# Reading a minibinder's interface with YfaE

A phenylalanine in a loop is the landmark of this site on YfaE, a class I ribonucleotide reductase maintenance protein from Alteromonadales. Our starting point is a 66-residue helical minibinder.

Target sequence: MKKLIKCKTQNGTFDVPFCDGKTILECLEEANLPTHSHCRDGFCGACRCKLKGGDIKYLIDPLAFMDDDEFLPCCSAAESDLSIEIE

Starting binder: QMLRLARKMAEIVQQGDFSLVRDMIFYNKPSDEFYLIVLEEMRKRGVADDRVNTFISLWNEYKAQQ

Backbone model:
């Protein structure tokens, strides 16, 4: 059973399956959720989201500034079911 | 954390990717301390003066909007 990403957005709450071999950002984009990106390597912070629950693993060490409840989907993968917030 | 980000910024300025410079500033809203570290890192890397001046110009635009 695939890990699920529960996504709270301005347009409602959506469940997105985490696809093995992809970043969280890529999974969100395939589901047509309203995300931002530019560098896609943890530098610029455009993809920043809130991590409300669950475990992630960074595939590349993130450089952008983040608060304790934030993460970068562009350089991370899900290690559990996730609850996130997309602003 | 700040130093690693500043070193990466200096690299991006050296490459001339100023759209990425603008986005980093917009999405991270960095401090004056970060700016001073980037200036020093660009000096260490030997970033060309015209690219340093462009970075400073973009920073001044950001500060004017504060």
């Amino acid at each position: 059973m695939k890990k699920l990403i529960k996504c709270k957005t301005q347009n409602g709450t959506f469940d997105v399956p985490f696809c093995d071999g992809k970043t969280i950002l890529e999974c969100l984009e395939e589901a047509n959720l309203p995300t931002h990106s530019h560098c896609r390597d943890g530098f610029c912070g455009a993809c920043r989201c809130k991590l409300k629950g669950g475990d992630i693993k960074y595939l590349i060490d993130p450089l952008a500034f983040m608060d304790d409840d934030e993460f970068l989907p562009c350089c991370s993968a899900a290690e559990s079911d996730l609850s996130i917030e997309i602003e | 954390q700040m130093l690693r980000l500043a070193r990466k910024m200096a690299e991006i300025v050296q490459q001339g990717d100023f759209s990425l410079v603008r986005d980093m500033i917009f999405y991270n809203k960095p401090s004056d301390e970060f700016y001073l570290i980037v200036l020093e890192e660009m000096r260490k890397r030997g970033v060309a003066d015209d690219r340093v001046n462009t970075f400073i110009s973009l920073w001044n635009e950001y500060k004017a909007q504060q």

That residue, target Phe43, meets the binder's first and second helices. No assay stands behind what follows: every structure and outcome comes from computation. Each variant is made from the current lead and compared with it, beginning with the starting binder.

## L5V + N28D

What happens if helix 1 gets a smaller side chain and helix 2 an acid?

Prediction: This is a far poorer predicted binder, with no reliable placement. Binder Leu5 originally rests against target Phe43, Leu63 and Phe65, while binder Asn28 hydrogen-bonds to target Arg48 and the backbone of Cys44 and Phe65. Valine has less reach and aspartate cannot donate side-chain hydrogen bonds, so either could be responsible.

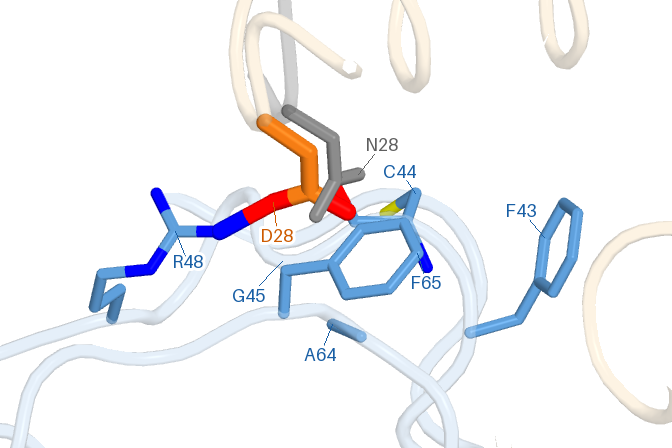
N28D, old side chain gray and new orange, with target residues including Cys44, Arg48 and Phe65 in blue. Throughout, dashed lines are the polar contacts of just the one model drawn; the discussion ignores those that don't recur across predictions.

## R4W

Can tryptophan stand in for arginine on helix 1?

Prediction: The change is predicted to be harmful. Binder Arg4 forms a salt bridge with target Asp61 and leans on Leu63. Neutral tryptophan cannot pair with that charge, which may explain why the docking becomes uncertain.

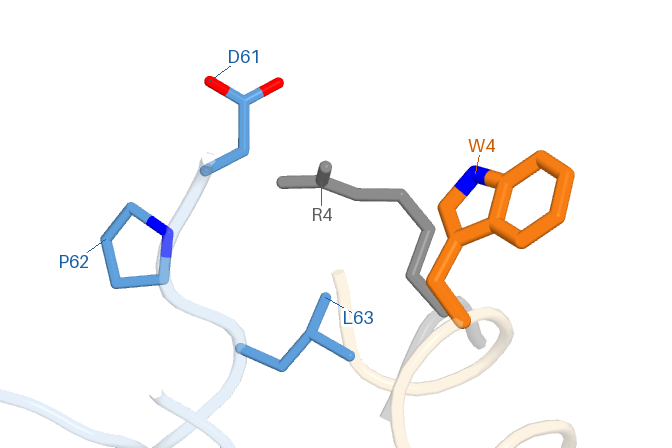
R4W beside target Asp61, Pro62 and Leu63.

## S19R + N28H

How does helix 2 fare with arginine and histidine?

Prediction: It yields a variant predicted to bind much more weakly. Binder Ser19 only grazes target His38, so suspicion falls on position 28, where a ring may misalign the hydrogen bonds. There is no dependable complex in which to check this.

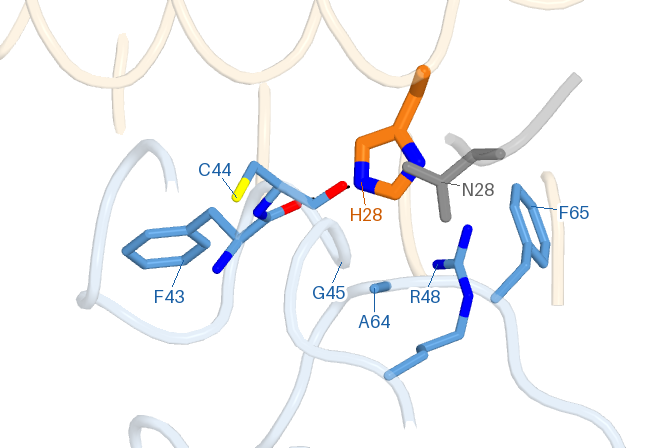
N28H near target Cys44, Arg48 and Phe65.

## D23F + M24S

Suppose neighbours on helix 2 trade character, one turning hydrophobic and the other polar?

Prediction: Weaker binding is expected, and the arrangement is unresolved. Phenylalanine cannot reproduce the hydrogen bond from binder Asp23 to target His38, and serine offers little of the surface that binder Met24 lays against target Phe43. Both losses may count.

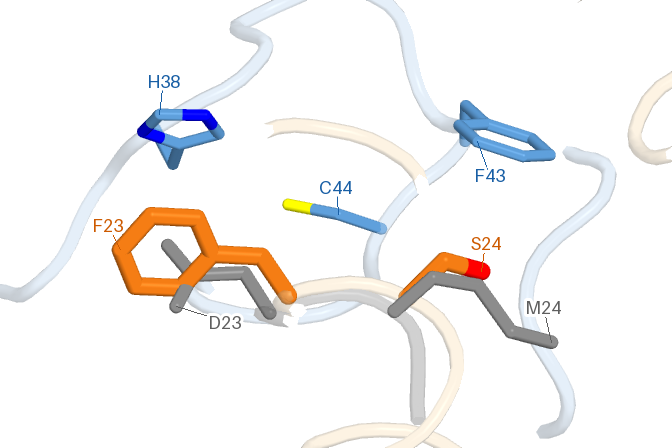
D23F and M24S with target His38, Phe43 and Cys44.

## M2V + L5G

What do valine and glycine do to helix 1?

Prediction: They make a poorer predicted binder, whose position is unclear. Binder Met2 has no consistent target partner, but glycine removes the Leu5 side chain from the target's hydrophobic patch. It may also loosen the helix.

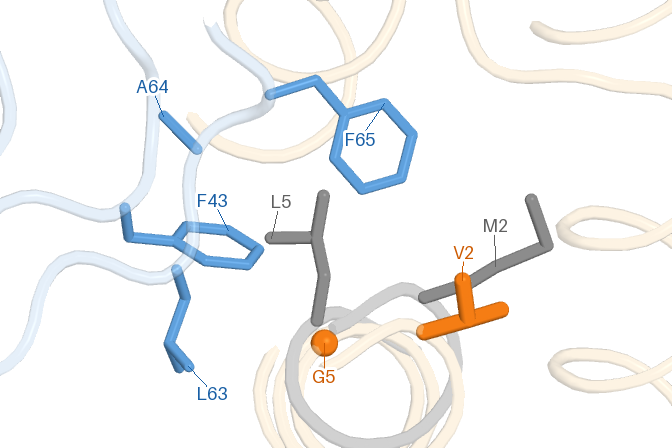
M2V and L5G with target Phe43, Leu63 and Phe65.

## M24V + N28I

Do branched hydrophobic residues suit helix 2?

Prediction: Together these are predicted to be very harmful. No trustworthy complex emerges, but valine may fall short of target Phe43, and isoleucine lacks the amide with which binder Asn28 engages the target backbone.

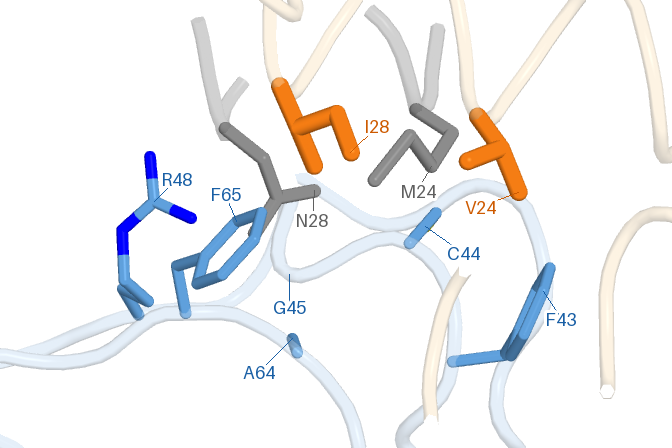
M24V and N28I with target Phe43, Cys44 and Phe65.

## L5R + L20A

What if each of the first two helices gives up a leucine?

Prediction: Modelled binding weakens sharply, leaving no settled placement. Binder Leu20 normally nestles against target His38, Cys39, Phe43 and Cys44. Alanine probably leaves a gap there, while arginine at position 5 would bring charge into a hydrophobic patch.

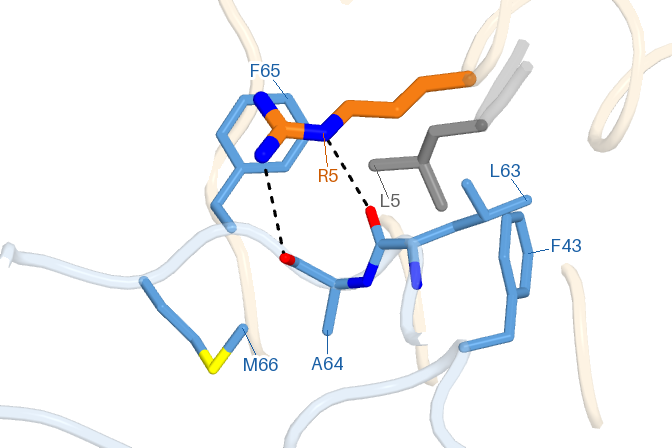
L5R near target Phe43, Leu63 and Phe65.

## M9L + S19T

Do conservative changes on helices 1 and 2 make a difference?

Prediction: This pair is predicted to bind more weakly. Binder Met9 touches target Phe43, and binder Ser19 skims target His38. Branching could disturb either spot, but the new geometry is too uncertain to say.

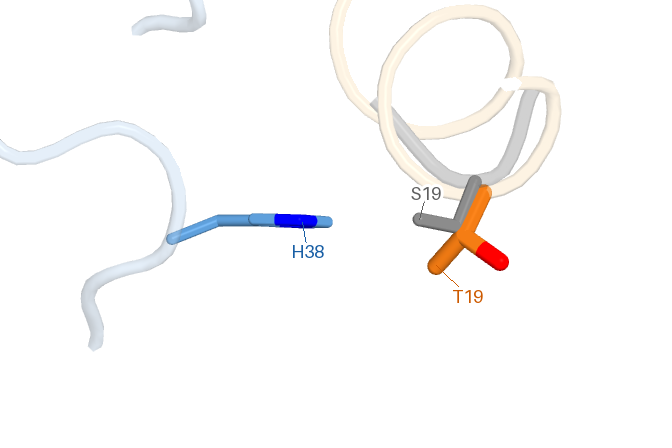
S19T beside target His38.

## L5A + N28Y

How about shrinking position 5 while enlarging position 28?

Prediction: The result is a much poorer predicted binder, without a credible docking. Alanine would cover less of target Phe43, Leu63 and Phe65, and tyrosine may be too bulky for the niche that binder Asn28 occupies.

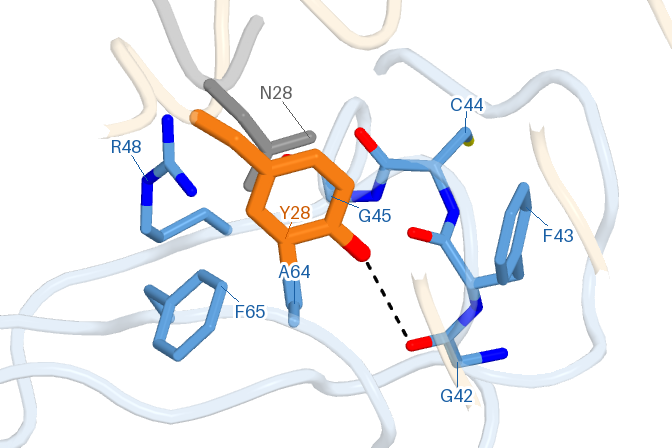
N28Y among target Phe43, Cys44, Arg48 and Phe65.

## I12M + D50S

What follows from methionine on helix 1 and serine on helix 4?

Prediction: The variant is predicted to bind far more tightly and becomes the current lead. Binder Met12 touches target Phe43, as isoleucine does, and position 50 has no regular target contact before or after. Elsewhere, binder Asn28 gains a hydrogen bond to the target's Phe43 backbone, and binder Phe34 on helix 3 meets target Phe65, while binder Met9 leaves Phe43. The interface seems to resettle, though neither change can be credited alone.

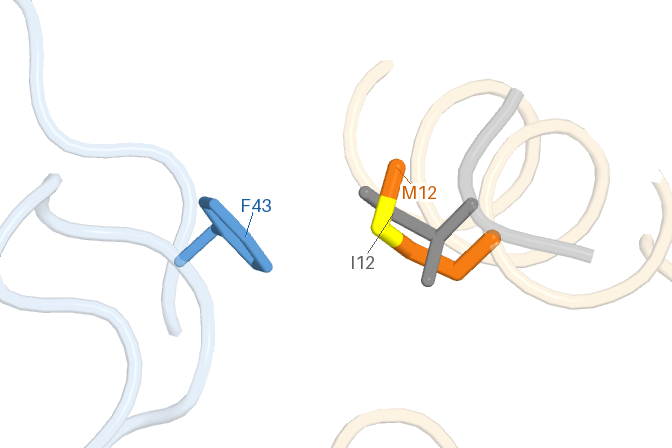
I12M beside target Phe43.

## Q1N

Does it matter if the binder's first side chain loses a methylene group?

Prediction: The change is predicted to be very helpful, and it is carried forward. In the current lead, Gln1, in the opening loop, hydrogen-bonds to the backbone of target Leu63 and Ala64 and rests on Leu63 and Phe65. Asparagine merely brushes Phe65. The contacts therefore do not explain the gain.

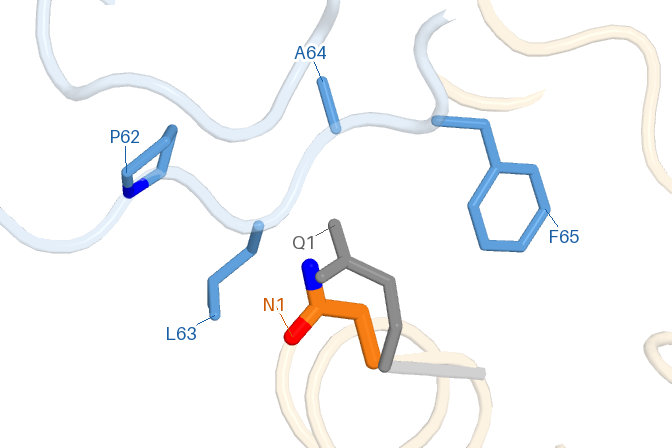
Q1N near target Leu63, Ala64 and Phe65.

## M12I + S57D

What if isoleucine returns to position 12 and helix 4 gains an acid?

Prediction: This is a better predicted binder and takes over as the current lead. Position 12 stays against target Phe43, position 57 makes no lasting target contact, and binder Asn28 loses its packing against target Phe65 while keeping the hydrogen bond. The cause is unclear, but Met12 is evidently dispensable here.

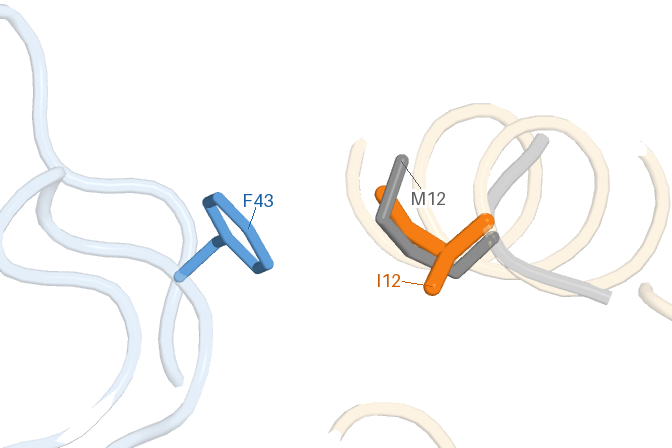
M12I beside target Phe43.

## D57E

And if that acid on helix 4 grows longer?

Prediction: The change is predicted to be harmless, with no clear gain, so the current lead keeps Asp57. The charge is preserved and neither acid steadily engages the target, which plausibly explains the tie.

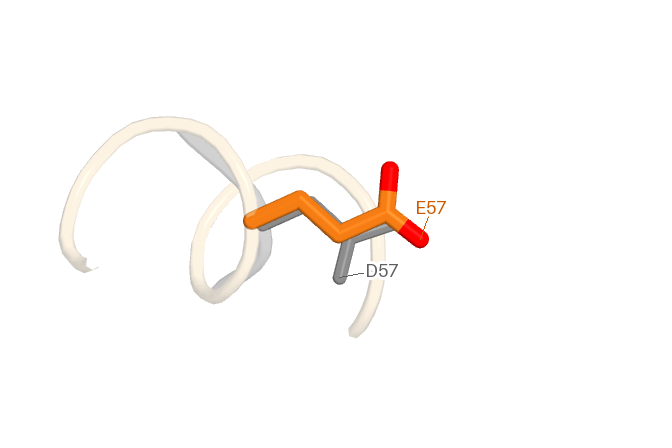
D57E, with no target residue near enough to draw.

## Y27I + N28W

Can the aromatic ring on helix 2 move along by one position?

Prediction: Far weaker binding is predicted, with no clear bound arrangement. Binder Tyr27 lies over target Gly45 and Ala46, whose small size suits a flat ring, and its backbone hydrogen-bonds to target Arg48. Isoleucine may fit that surface poorly, and tryptophan is unlikely to reproduce the bonds of binder Asn28.

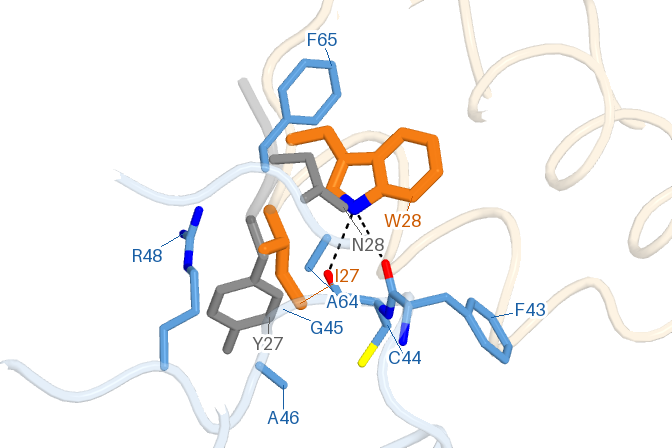
Y27I and N28W with target Cys44, Gly45, Ala46 and Phe65.

## L20I + Y27R

What comes of a leucine isomer and a positive charge on helix 2?

Prediction: The combination is predicted to be strongly harmful. Isoleucine alters the shape facing target Cys39 and Cys44, while arginine replaces the ring and could be repelled by target Arg48. Both ideas are tentative, since the binder cannot be placed reliably.

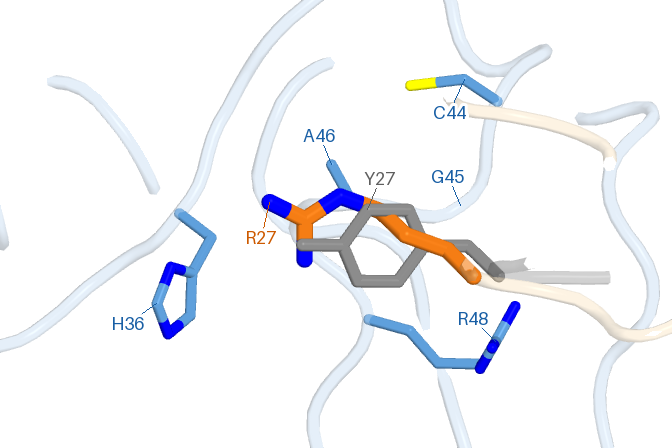
Y27R near target Gly45, Ala46 and Arg48.

## S19N + D23I

How do an amide at position 19 and a hydrocarbon at position 23 perform?

Prediction: They give a far poorer predicted binder. Binder Ile23 presses against target His38 and Cys44, but the aspartate's hydrogen bond is gone, as is position 19's faint touch on His38. Binder Leu20 also loses target His38, Cys39 and Cys44, suggesting that the new packing displaces something more valuable.

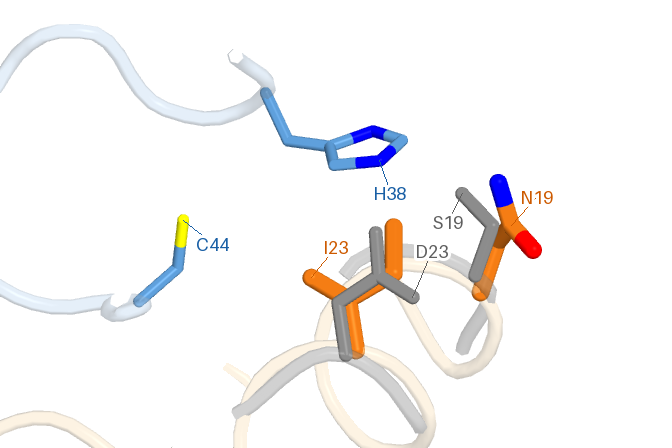
S19N and D23I with target His38 and Cys44.

## L5F + N28D

What if aspartate at position 28 comes with a larger residue at position 5?

Prediction: Expected binding is much weaker, and the docking is doubtful. Phenylalanine may crowd the patch that binder Leu5 fills. Aspartate keeps asparagine's shape but lacks its donor group, probably disrupting bonds to the backbone of target Phe43, Cys44 and Phe65.

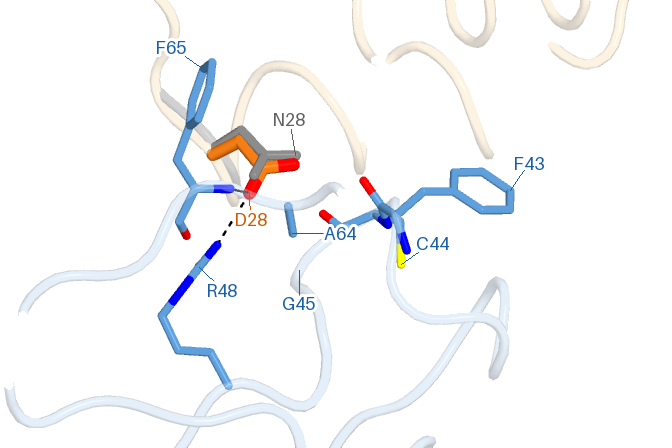
N28D among target Phe43, Cys44 and Phe65.

## L20F

Does an aromatic ring suit position 20 on helix 2?

Prediction: This variant is predicted to bind far more weakly. The ring retains leucine's contacts with target His38, Cys39 and Phe43 but loses Cys44. Added packing, of binder Asp23 on target His38 and binder Asn28 on target Phe65, does not compensate. Shape appears to matter here, beyond hydrophobicity.

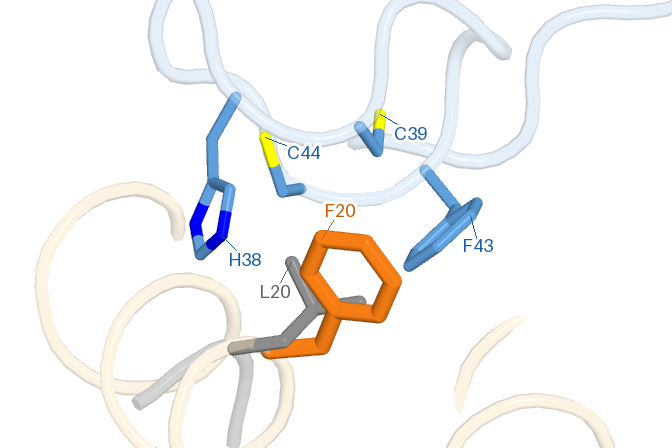
L20F with target His38, Cys39, Phe43 and Cys44.

## D23A + Y27R

What happens when helix 2 sheds an acid and gains a base?

Prediction: The pair is predicted to be highly harmful, and the complex is ill defined. Alanine's side chain cannot hydrogen-bond to target His38, and arginine gives up the ring over target Gly45 and Ala46. Either loss could contribute.

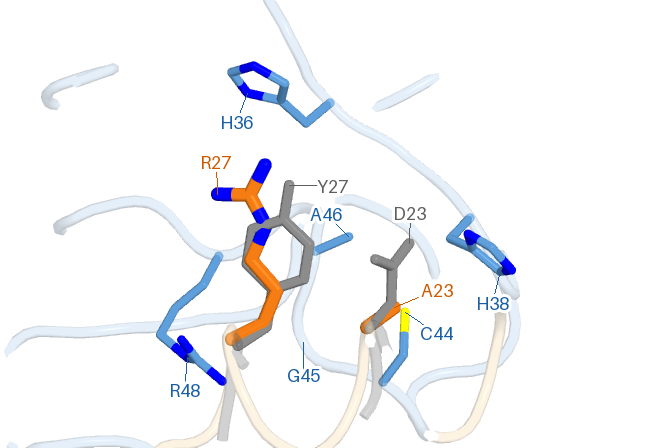
D23A and Y27R with target His38, Gly45, Ala46 and Arg48.

## Q1N + D50S + S57D

The best design overall carries these changes, with Ile12 restored, and is a far better predicted binder than the start.

Final binder: NMLRLARKMAEIVQQGDFSLVRDMIFYNKPSDEFYLIVLEEMRKRGVADSRVNTFIDLWNEYKAQQ

Its interface is modelled with confidence, yet none of the changed residues makes a steady target contact, so their influence may be indirect.

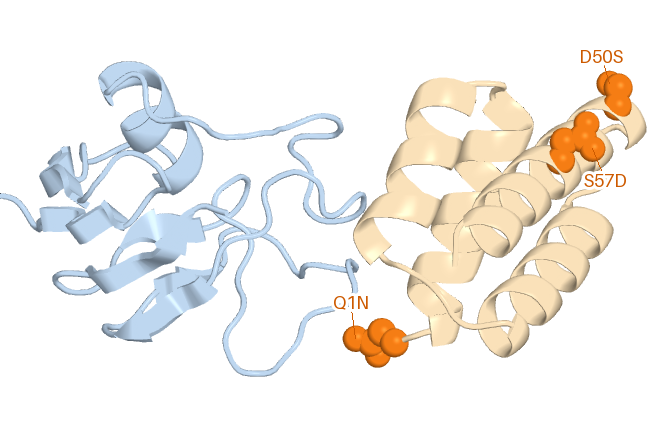
The final complex, target pale blue and binder pale orange, with side chains that differ from the start as orange spheres.

So what does YfaE want from a binder? The predictions favor hydrophobic cover for target Phe43, supplied by binder Leu5, Ile12, Leu20, Met24 and the stem of Lys8, with binder Phe34 against target Phe65. They also favor a small amide at binder position 28 to bond with the target backbone, arginine at 4 for target Asp61, aspartate at 23 for target His38, and tyrosine at 27 over target Gly45 and Ala46.

Single changes argue directly against replacing binder Arg4 or Leu20 with a bulky aromatic. The other cautions rest on paired changes: avoid shrinking, enlarging or charging Leu5, trimming Met24, and replacing Asp23, Tyr27 or especially Asn28, since every variant lacking that asparagine is predicted to bind far more weakly.